Changing a nanobody against a winged helix-turn-helix regulator

Target, a winged helix-turn-helix transcriptional regulator from Verrucomicrobiaceae: MSSSSRPCPALIARQASVFKALAHPGRMAMVHALADGPLPATQLATIAGCTPPTASRHLAVLRVAGVLRDERRGQQVFYHLSYPCVLSFAECIEHTEPDHQSSTPCCA

Starting nanobody (VHH): EVQLVESGGGQVETGGSLRLSCQASGSISSIRFMAWFRQRPGKEREFVATIIISSGVTTYGSSVKGRFTISRDNAKSTVYLQMNSLKPEDTAVYYCYAGLKSGNSWGQGTQVTVSS

Folding the sequences together gives this model.
């Protein structure tokens, strides 16, 4: 019986691609918005504060990485979180402060 | 249906401050996020700021970042826009917007005029 095994290279690459897709404030805002259920592309563009073409590129980045999936509802496309666990990691960052104490939290 | 009522607009000199309020009523539980847009004279309506109601996550337009702050009071179903260091180019009609589970709602707008 093996004592442990290392993640395979494909898993490491997939993990890296997910984190790369999340490495943008607008894309993270979209992810947070989807915590409460699916939203159409037009509302996600508003949440990210970007133009429709820019939002389309952000959504494609998230979808290709597997963070989101799309669902066609008539003339609209709604997006769903495929990886709700990304919010658990974001919550970990929120609750794990550096060793430097601050008088006011930054997330106002 | 959700109805939005803006208040707090007016006239102020360059460098001054104003605070806009937007109170939501009706099907408040359907609101996913609130936002402010503005329409400057002769320009198309543009994004100013958003706040996600459940998480408080905010996003700002580049021209207002660092000067404007969006905030919420969920108990009063109200969203605020604190506008500091105002410039003549901030002169616009400011609109409140609610993104709903399905659809959206717009306020009637409130005029902000910044004199030089």
């Amino acid at each position: 019986m093996s004592s442990s095994s290392r993640p395979c290279p494909a898993l490491i690459a997939r993990q890296a691609s997910v984190f790369k897709a999340l490495a943008h404030p607008g894309r993270m805002a979209m992810v947070h918005a989807l915590a409460d259920g699916p939203l159409p592309a037009t509302q996600l563009a508003t949440i990210a504060g970007c133009t429709p073409p820019t939002a389309s590129r952000h959504l494609a980045v998230l979808r290709v990485a597997g963070v989101l999936r799309d669902e066609r509802r008539g003339q609209q496309v709604f997006y769903h979180l495929s990886y709700p666990c990304v919010l658990s990691f974001a919550e970990c960052i929120e609750h794990t402060e550096p060793d430097h104490q601050s008088s006011t939290p930054c997330c106002a | 249906e959700v109805q939005l009522v803006e208040s707090g607009g007016g006239q102020v000199e360059t460098g001054g401050s104003l605070r806009l309020s937007c109170q939501a009523s009706g099907s408040i539980s359907s609101i996913r996020f609130m936002a402010w847009f503005r329409q400057r004279p002769g320009k198309e309506r543009e994004f100013v700021a958003t706040i996600i109601i459940s998480s408080g996550v905010t996003t700002y337009g580049s021209s207002v970042k660092g000067r404007f702050t969006i905030s919420r009071d969920n108990a009063k179903s109200t969203v605020y826009l604190q506008m500091n260091s105002l410039k003549p180019e901030d002169t616009a009609v400011y609109y409140c917007y609610a993104g709903l589970k399905s659809g959206n709602s717009w306020g009637q707008g409130t005029q902000v005029t910044v004199s030089s």

The site spans the target's helical residues A29, H32, A33, D36, Q43, T46, I47 and A48, loop residues G37 to P40 and G49, and strand residues R73, Q76 and F78. Numbering is sequential along each chain, with no antibody scheme applied. All structures and effects on binding are computer predictions, not measurements. Every change is in the nanobody, and each mutant is built on and compared with the running best, initially the starting design.

1. Q: In CDR1, R32 hydrogen-bonds to the backbone of target A33, G37 and P38 and lies against D36, G37 and L39. F33 rests on target Q43, T46 and I47. What does R32K/F33T do? A: Computed binding drops sharply, and the nanobody cannot be placed reliably. Lysine keeps the charge but lacks arginine's branched hydrogen-bonding group, and threonine covers less surface than a ring. Either loss could matter.

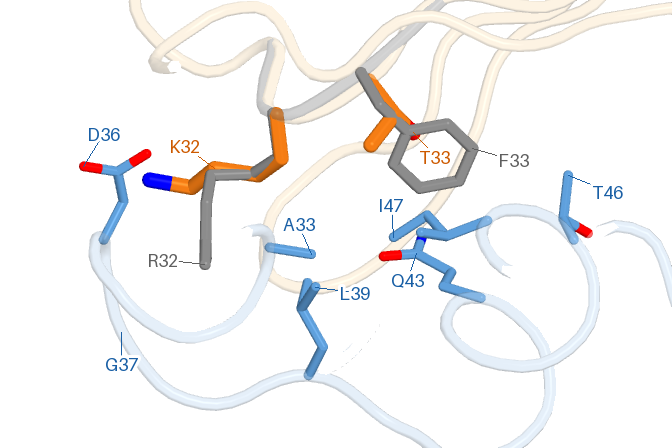
R32K/F33T overlaid on the earlier pose near target A33, D36, G37, Q43 and I47, with old side chains gray, new ones orange and target residues blue. Throughout, dashed lines are the polar contacts of just the one model drawn; the discussion ignores those that don't recur across predictions.

2. Q: In CDR3, Y97 grazes target Q43 and T46, while G99 just reaches Q43. How does Y97D/G99W fare? A: Computed binding goes far down, with no dependable pose. Tryptophan may crowd the interface, or aspartate may put a charge somewhere sheltered from water; the pair cannot distinguish these.

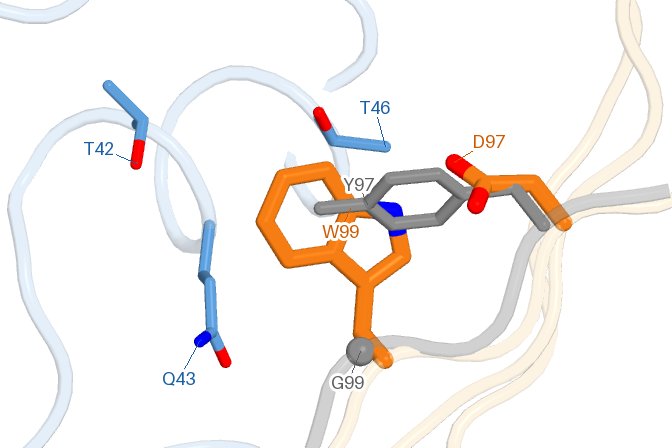
Y97D/G99W near target T42, Q43 and T46.

3. Q: F33 covers target Q43, T46 and I47, and the backbone of G103 in CDR3 hydrogen-bonds to Q43. What follows from F33V/G103S? A: There is a large fall in computed binding, and the pose becomes uncertain. Valine is hydrophobic but perhaps too short to replace the ring, though serine could also disturb CDR3.

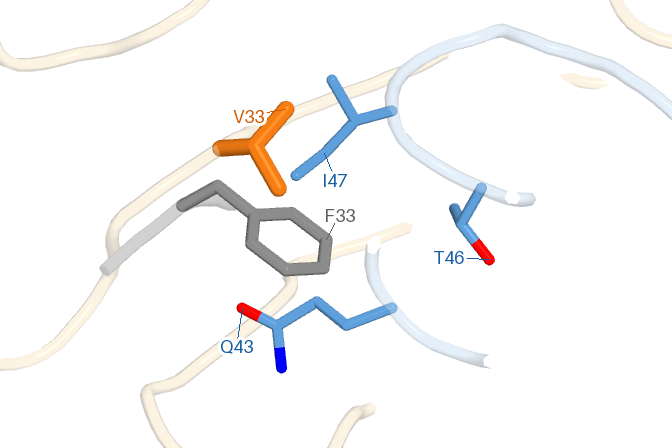
F33V beside target Q43, T46 and I47.

4. Q: G99 makes only glancing contact with target Q43. What is the effect of G99S alone? A: Computed binding plunges, and no convincing complex emerges. So faint a contact does not explain this. The loop may need a backbone shape that favors glycine, or lack room for even a small side chain.

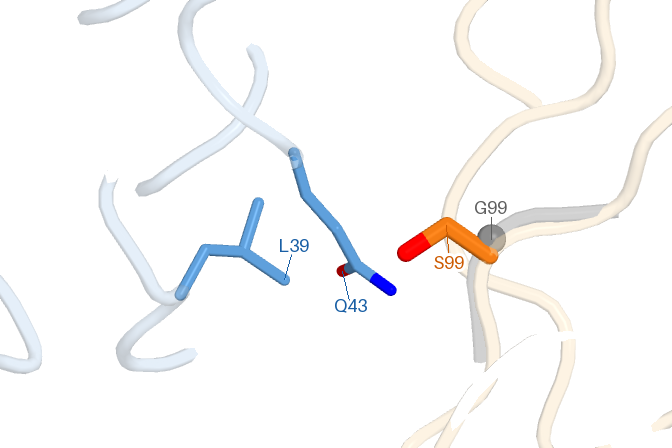
G99S overlaid on the earlier pose near target L39 and Q43.

5. Q: F33 sits on target Q43, T46 and I47, and N104 in CDR3 brushes Q43. What happens with F33L/N104L? A: Computed binding goes down steeply, leaving the placement in doubt. Leucine may be a poor substitute for a flat ring, but the loss of polarity at 104 could contribute.

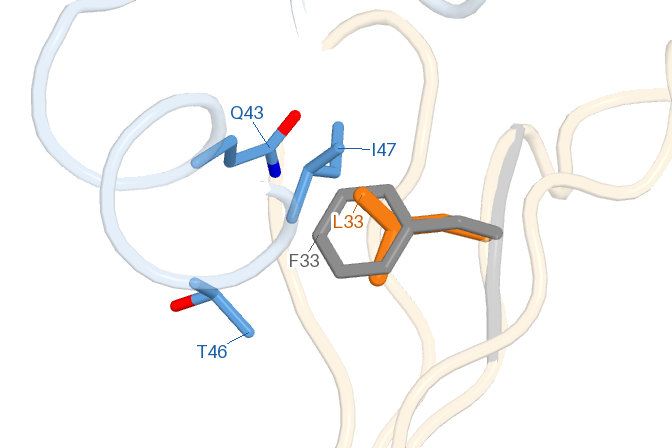
F33L overlaid on the earlier pose beside target Q43, T46 and I47.

6. Q: In CDR2, S54 hydrogen-bonds to target D36, while T59 bonds to the backbone of target I47 and leans on A48. What does S54G/T59N do? A: Computed binding goes down. G54 has no lasting target contact, and N59 hydrogen-bonds to the backbone of both I47 and A48. The new bond apparently fails to offset losing the serine hydroxyl, the threonine packing, or both.

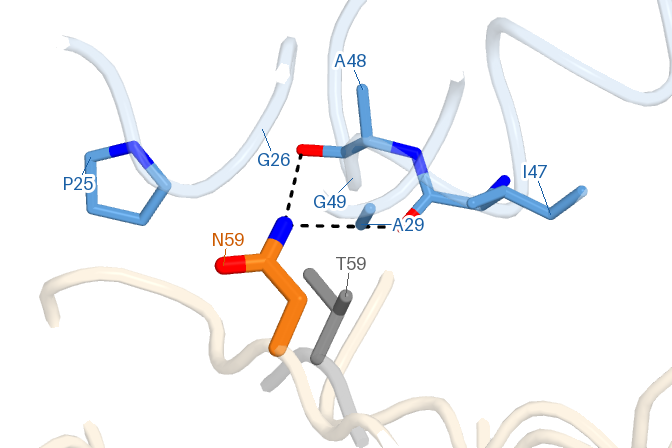
T59N near target A29, I47, A48 and G49.

7. Q: R32 bonds to the target backbone at A33, G37 and P38, and F33 lies over Q43, T46 and I47. How does R32H/F33Q compare? A: Computed binding is much lower, and the model finds no trustworthy pose. Histidine has less reach than arginine, and glutamine replaces a nonpolar face with an amide. Their effects cannot be separated.

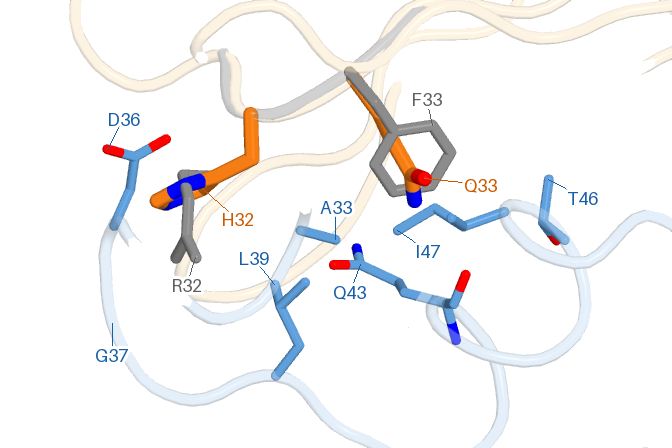
R32H/F33Q overlaid on the earlier pose near target A33, D36, G37, Q43 and I47.

8. Q: F33 contacts target Q43, T46 and I47. What comes of F33R by itself? A: Computed binding falls a long way, without a settled pose. Position 33 therefore matters in its own right. A flexible, charged side chain probably suits the nonpolar surfaces of T46 and I47 less well than a ring.

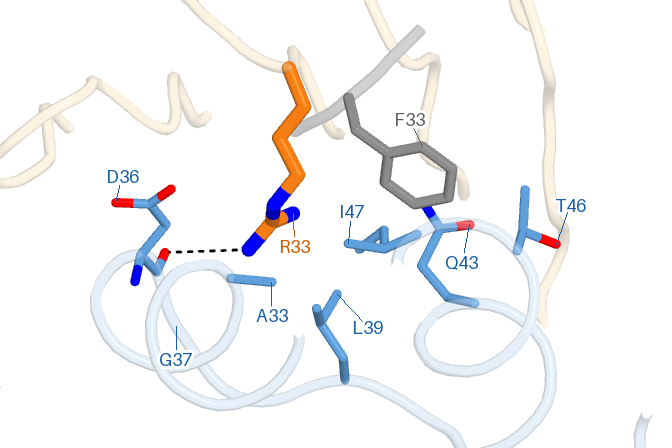
F33R near target D36, L39, Q43, T46 and I47.

9. Q: G99 lies at the edge of contact with target Q43. What about G99R? A: A steep drop in computed binding comes with an unreliable pose. Since small serine and long arginine fare alike, the likely problem is giving up glycine at all.

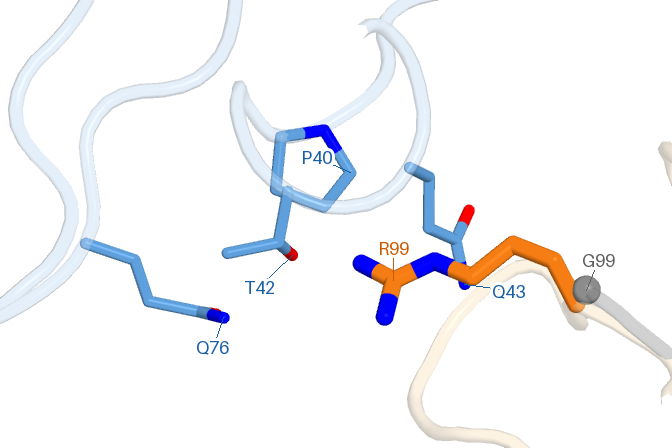
G99R overlaid on the earlier pose near target P40, T42, Q43 and Q76.

10. Q: T50 in CDR2 presses against target T46 and I47 and hydrogen-bonds to the I47 backbone. What does T50S do? A: Computed binding goes up, and T50S is carried forward in the running best. S50 keeps the hydrogen bond but loses the packing. The hydroxyl seems to be the useful part, and removing the methyl group may let the surfaces settle together more easily.

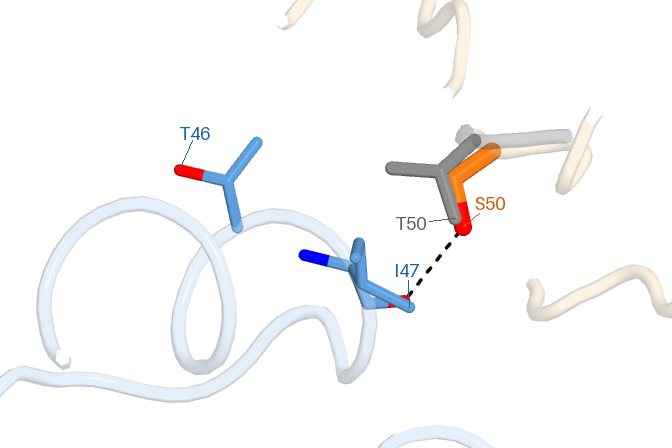
T50S beside target T46 and I47.

11. Q: R32 now bonds to the backbone of target A33 and G37 and lies along D36, G37 and L39. What is the result of R32L? A: Computed binding goes down heavily. L32 only skims target D36, L39 and Q43, and the hydrogen bonds vanish. This single change suggests that the loop's backbone carbonyls need a long hydrogen-bond donor, whose positive charge may also suit D36.

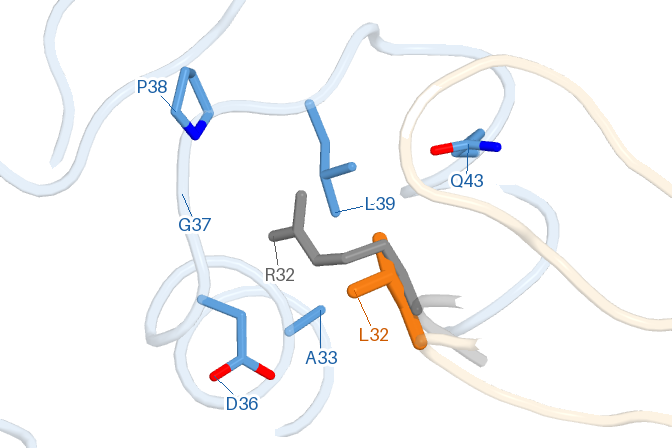
R32L near target A33, D36, G37, L39 and Q43.

12. Q: R32 hydrogen-bonds to the target backbone at A33 and G37, and G103 uses its own backbone to bond to target Q43. How does R32F/G103H fare? A: Computed binding sinks far below the running best, and the pose is unresolved. Phenylalanine, like leucine, has no side-chain donor, which could be explanation enough. The effect of H103 remains unknown.

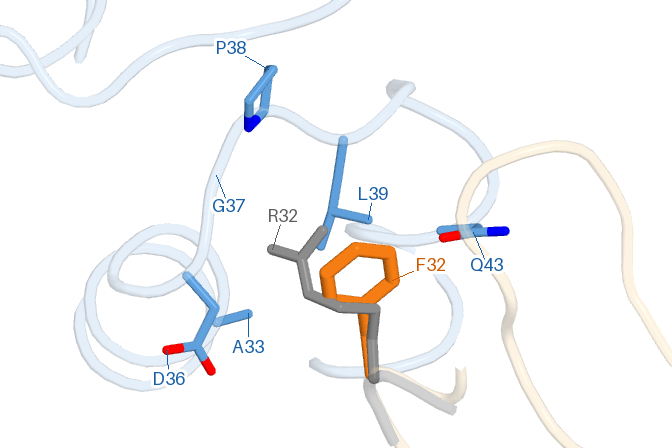
R32F overlaid on the earlier pose near target A33, D36, G37, L39 and Q43.

13. Q: The F33 ring spans target Q43, T46 and I47. What happens with F33S? A: The loss in computed binding is large. S33 contacts only I47, and the nanobody's T59 loses its hydrogen bond to the I47 backbone. The ring plausibly both covers the helix and holds CDR2 in position against it.

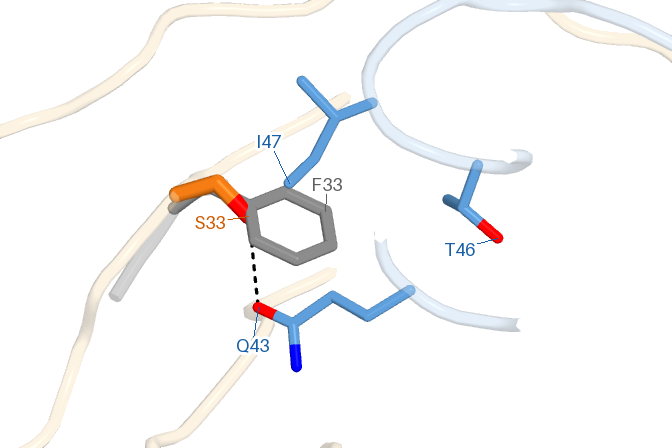
F33S beside target Q43, T46 and I47.

14. Q: In the running best, Y97 rests against target T46. What does Y97Q bring? A: Computed binding rises, so Y97Q joins T50S in the running best. Q97 makes only slight contact with T46, so the contacts do not explain the gain. A slimmer, neutral side chain may ease the fit, which would be a different matter from the charged aspartate of mutant 2.

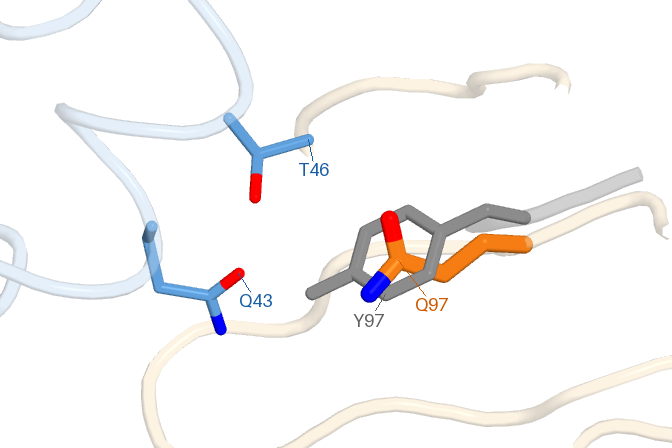
Y97Q near target Q43 and T46.

15. Q: G99 still only grazes target Q43. What is the outcome of G99Y? A: Computed binding tumbles, and no credible pose remains. Any packing the ring might offer seems outweighed by crowding or by a change in loop shape.

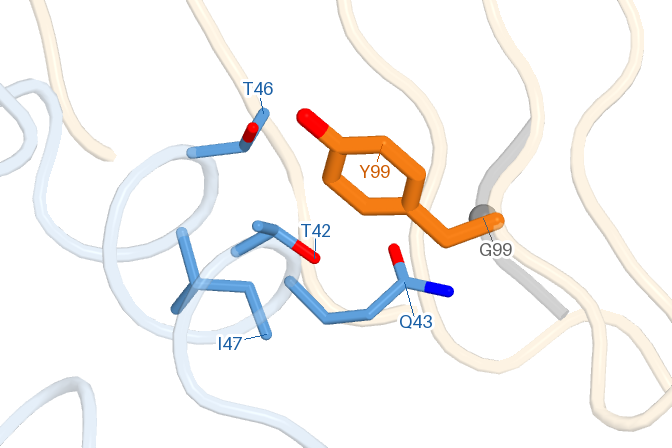
G99Y overlaid on the earlier pose near target T42, Q43, T46 and I47.

16. Q: I28 in CDR1 has no persistent contact with the target. What does I28V do? A: Computed binding is essentially unchanged, and the running best keeps I28. V28 also stays clear of the target, so trimming this side chain probably leaves the interface alone.

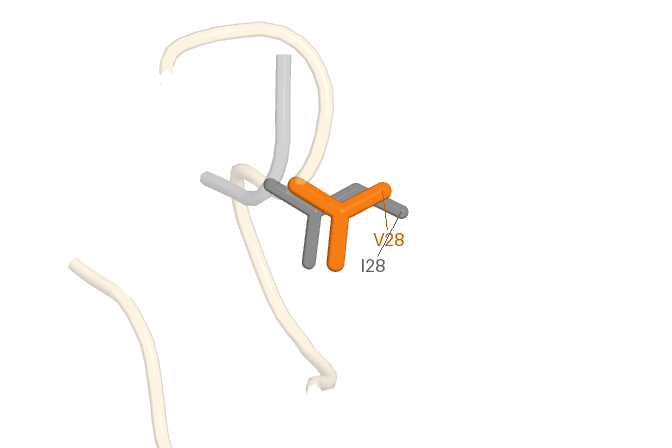
I28V, with no target residue close enough to be drawn.

17. Q: G99 has just its faint contact with target Q43. How does G99L compare? A: Down goes computed binding, by a wide margin, and the placement is uncertain. Polar, charged, aromatic and aliphatic replacements have all had this effect, pointing to a need for glycine's size or flexibility.

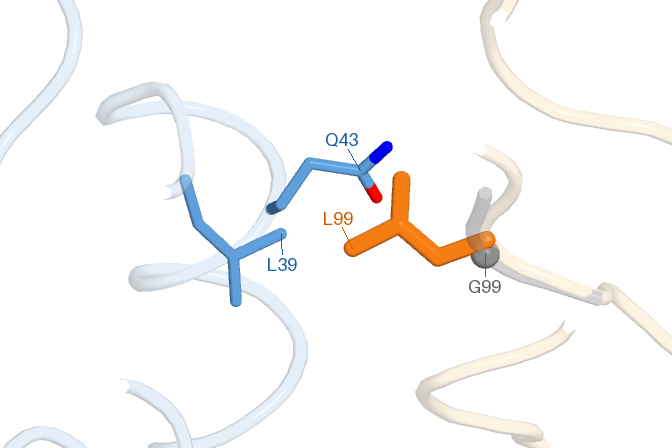
G99L overlaid on the earlier pose near target L39 and Q43.

18. Q: N104 lightly touches target Q43. What follows from N104S? A: Computed binding holds about level, and N104 stays. S104 makes no regular target contact, suggesting that the asparagine's touch contributes little in this design.

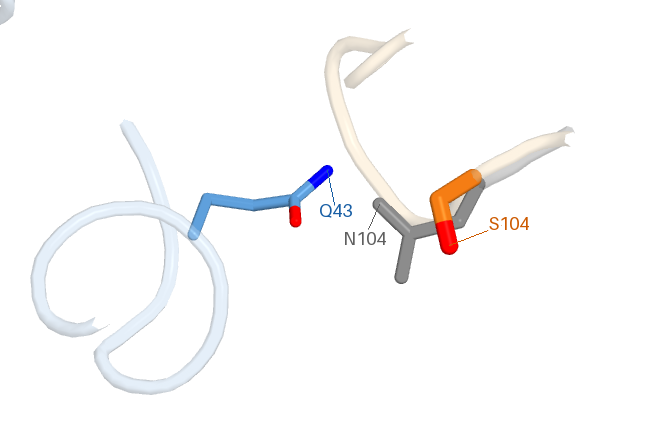
N104S near target Q43.

19. Q: In CDR3, L100 and G103 each hydrogen-bond to target Q43 through their backbones. What does L100F/G103N do? A: Computed binding goes up, and both changes enter the running best. F100 and N103 keep those backbone bonds. Nanobody N104 now also bonds to Q43, and K101 lies against target F78, though close to the like charge of R73. The pair may settle CDR3 into a better shape, but neither change can be credited alone.

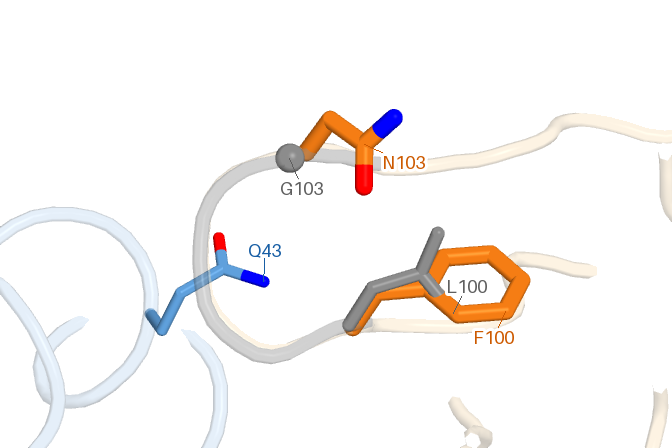
L100F/G103N beside target Q43.

The best design overall carries T50S/Y97Q/L100F/G103N. Its computed binding is far above that of the starting design, and its interface is predicted with confidence.

Final nanobody: EVQLVESGGGQVETGGSLRLSCQASGSISSIRFMAWFRQRPGKEREFVASIIISSGVTTYGSSVKGRFTISRDNAKSTVYLQMNSLKPEDTAVYYCQAGFKSNNSWGQGTQVTVSS

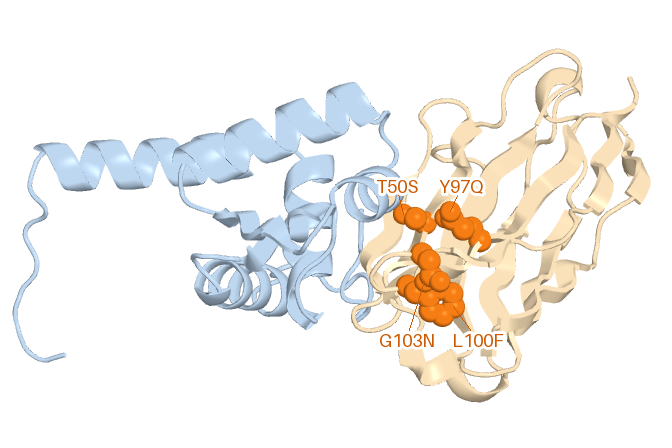
The whole final complex, with the target pale blue, the nanobody pale orange and side chains that differ from the start shown as orange spheres.

What the predictions favor against this target begins in CDR1: arginine at 32 to hydrogen-bond with the target backbone at A33 and G37, and phenylalanine at 33 to cover target Q43, T46 and I47. Every mutant that replaces either loses much of its computed binding, although several carry a second change.

In CDR2, the favored design uses small hydroxyl side chains. S50 and T59 bond to the backbone of target I47, and S54 to target D36, with the evidence for 54 and 59 coming only from a paired change. Nanobody I52 and V57 supply nonpolar contact around target H32, while framework F37 and F47 meet target T46 and G49; these positions are untested.

In CDR3, the predictions favor glycine at 99, glutamine over tyrosine at 97, and F100 together with N103, their backbones bonding to target Q43. Avoid adding a side chain at 99, removing the donor at 32, or trading the ring at 33 for something small or charged.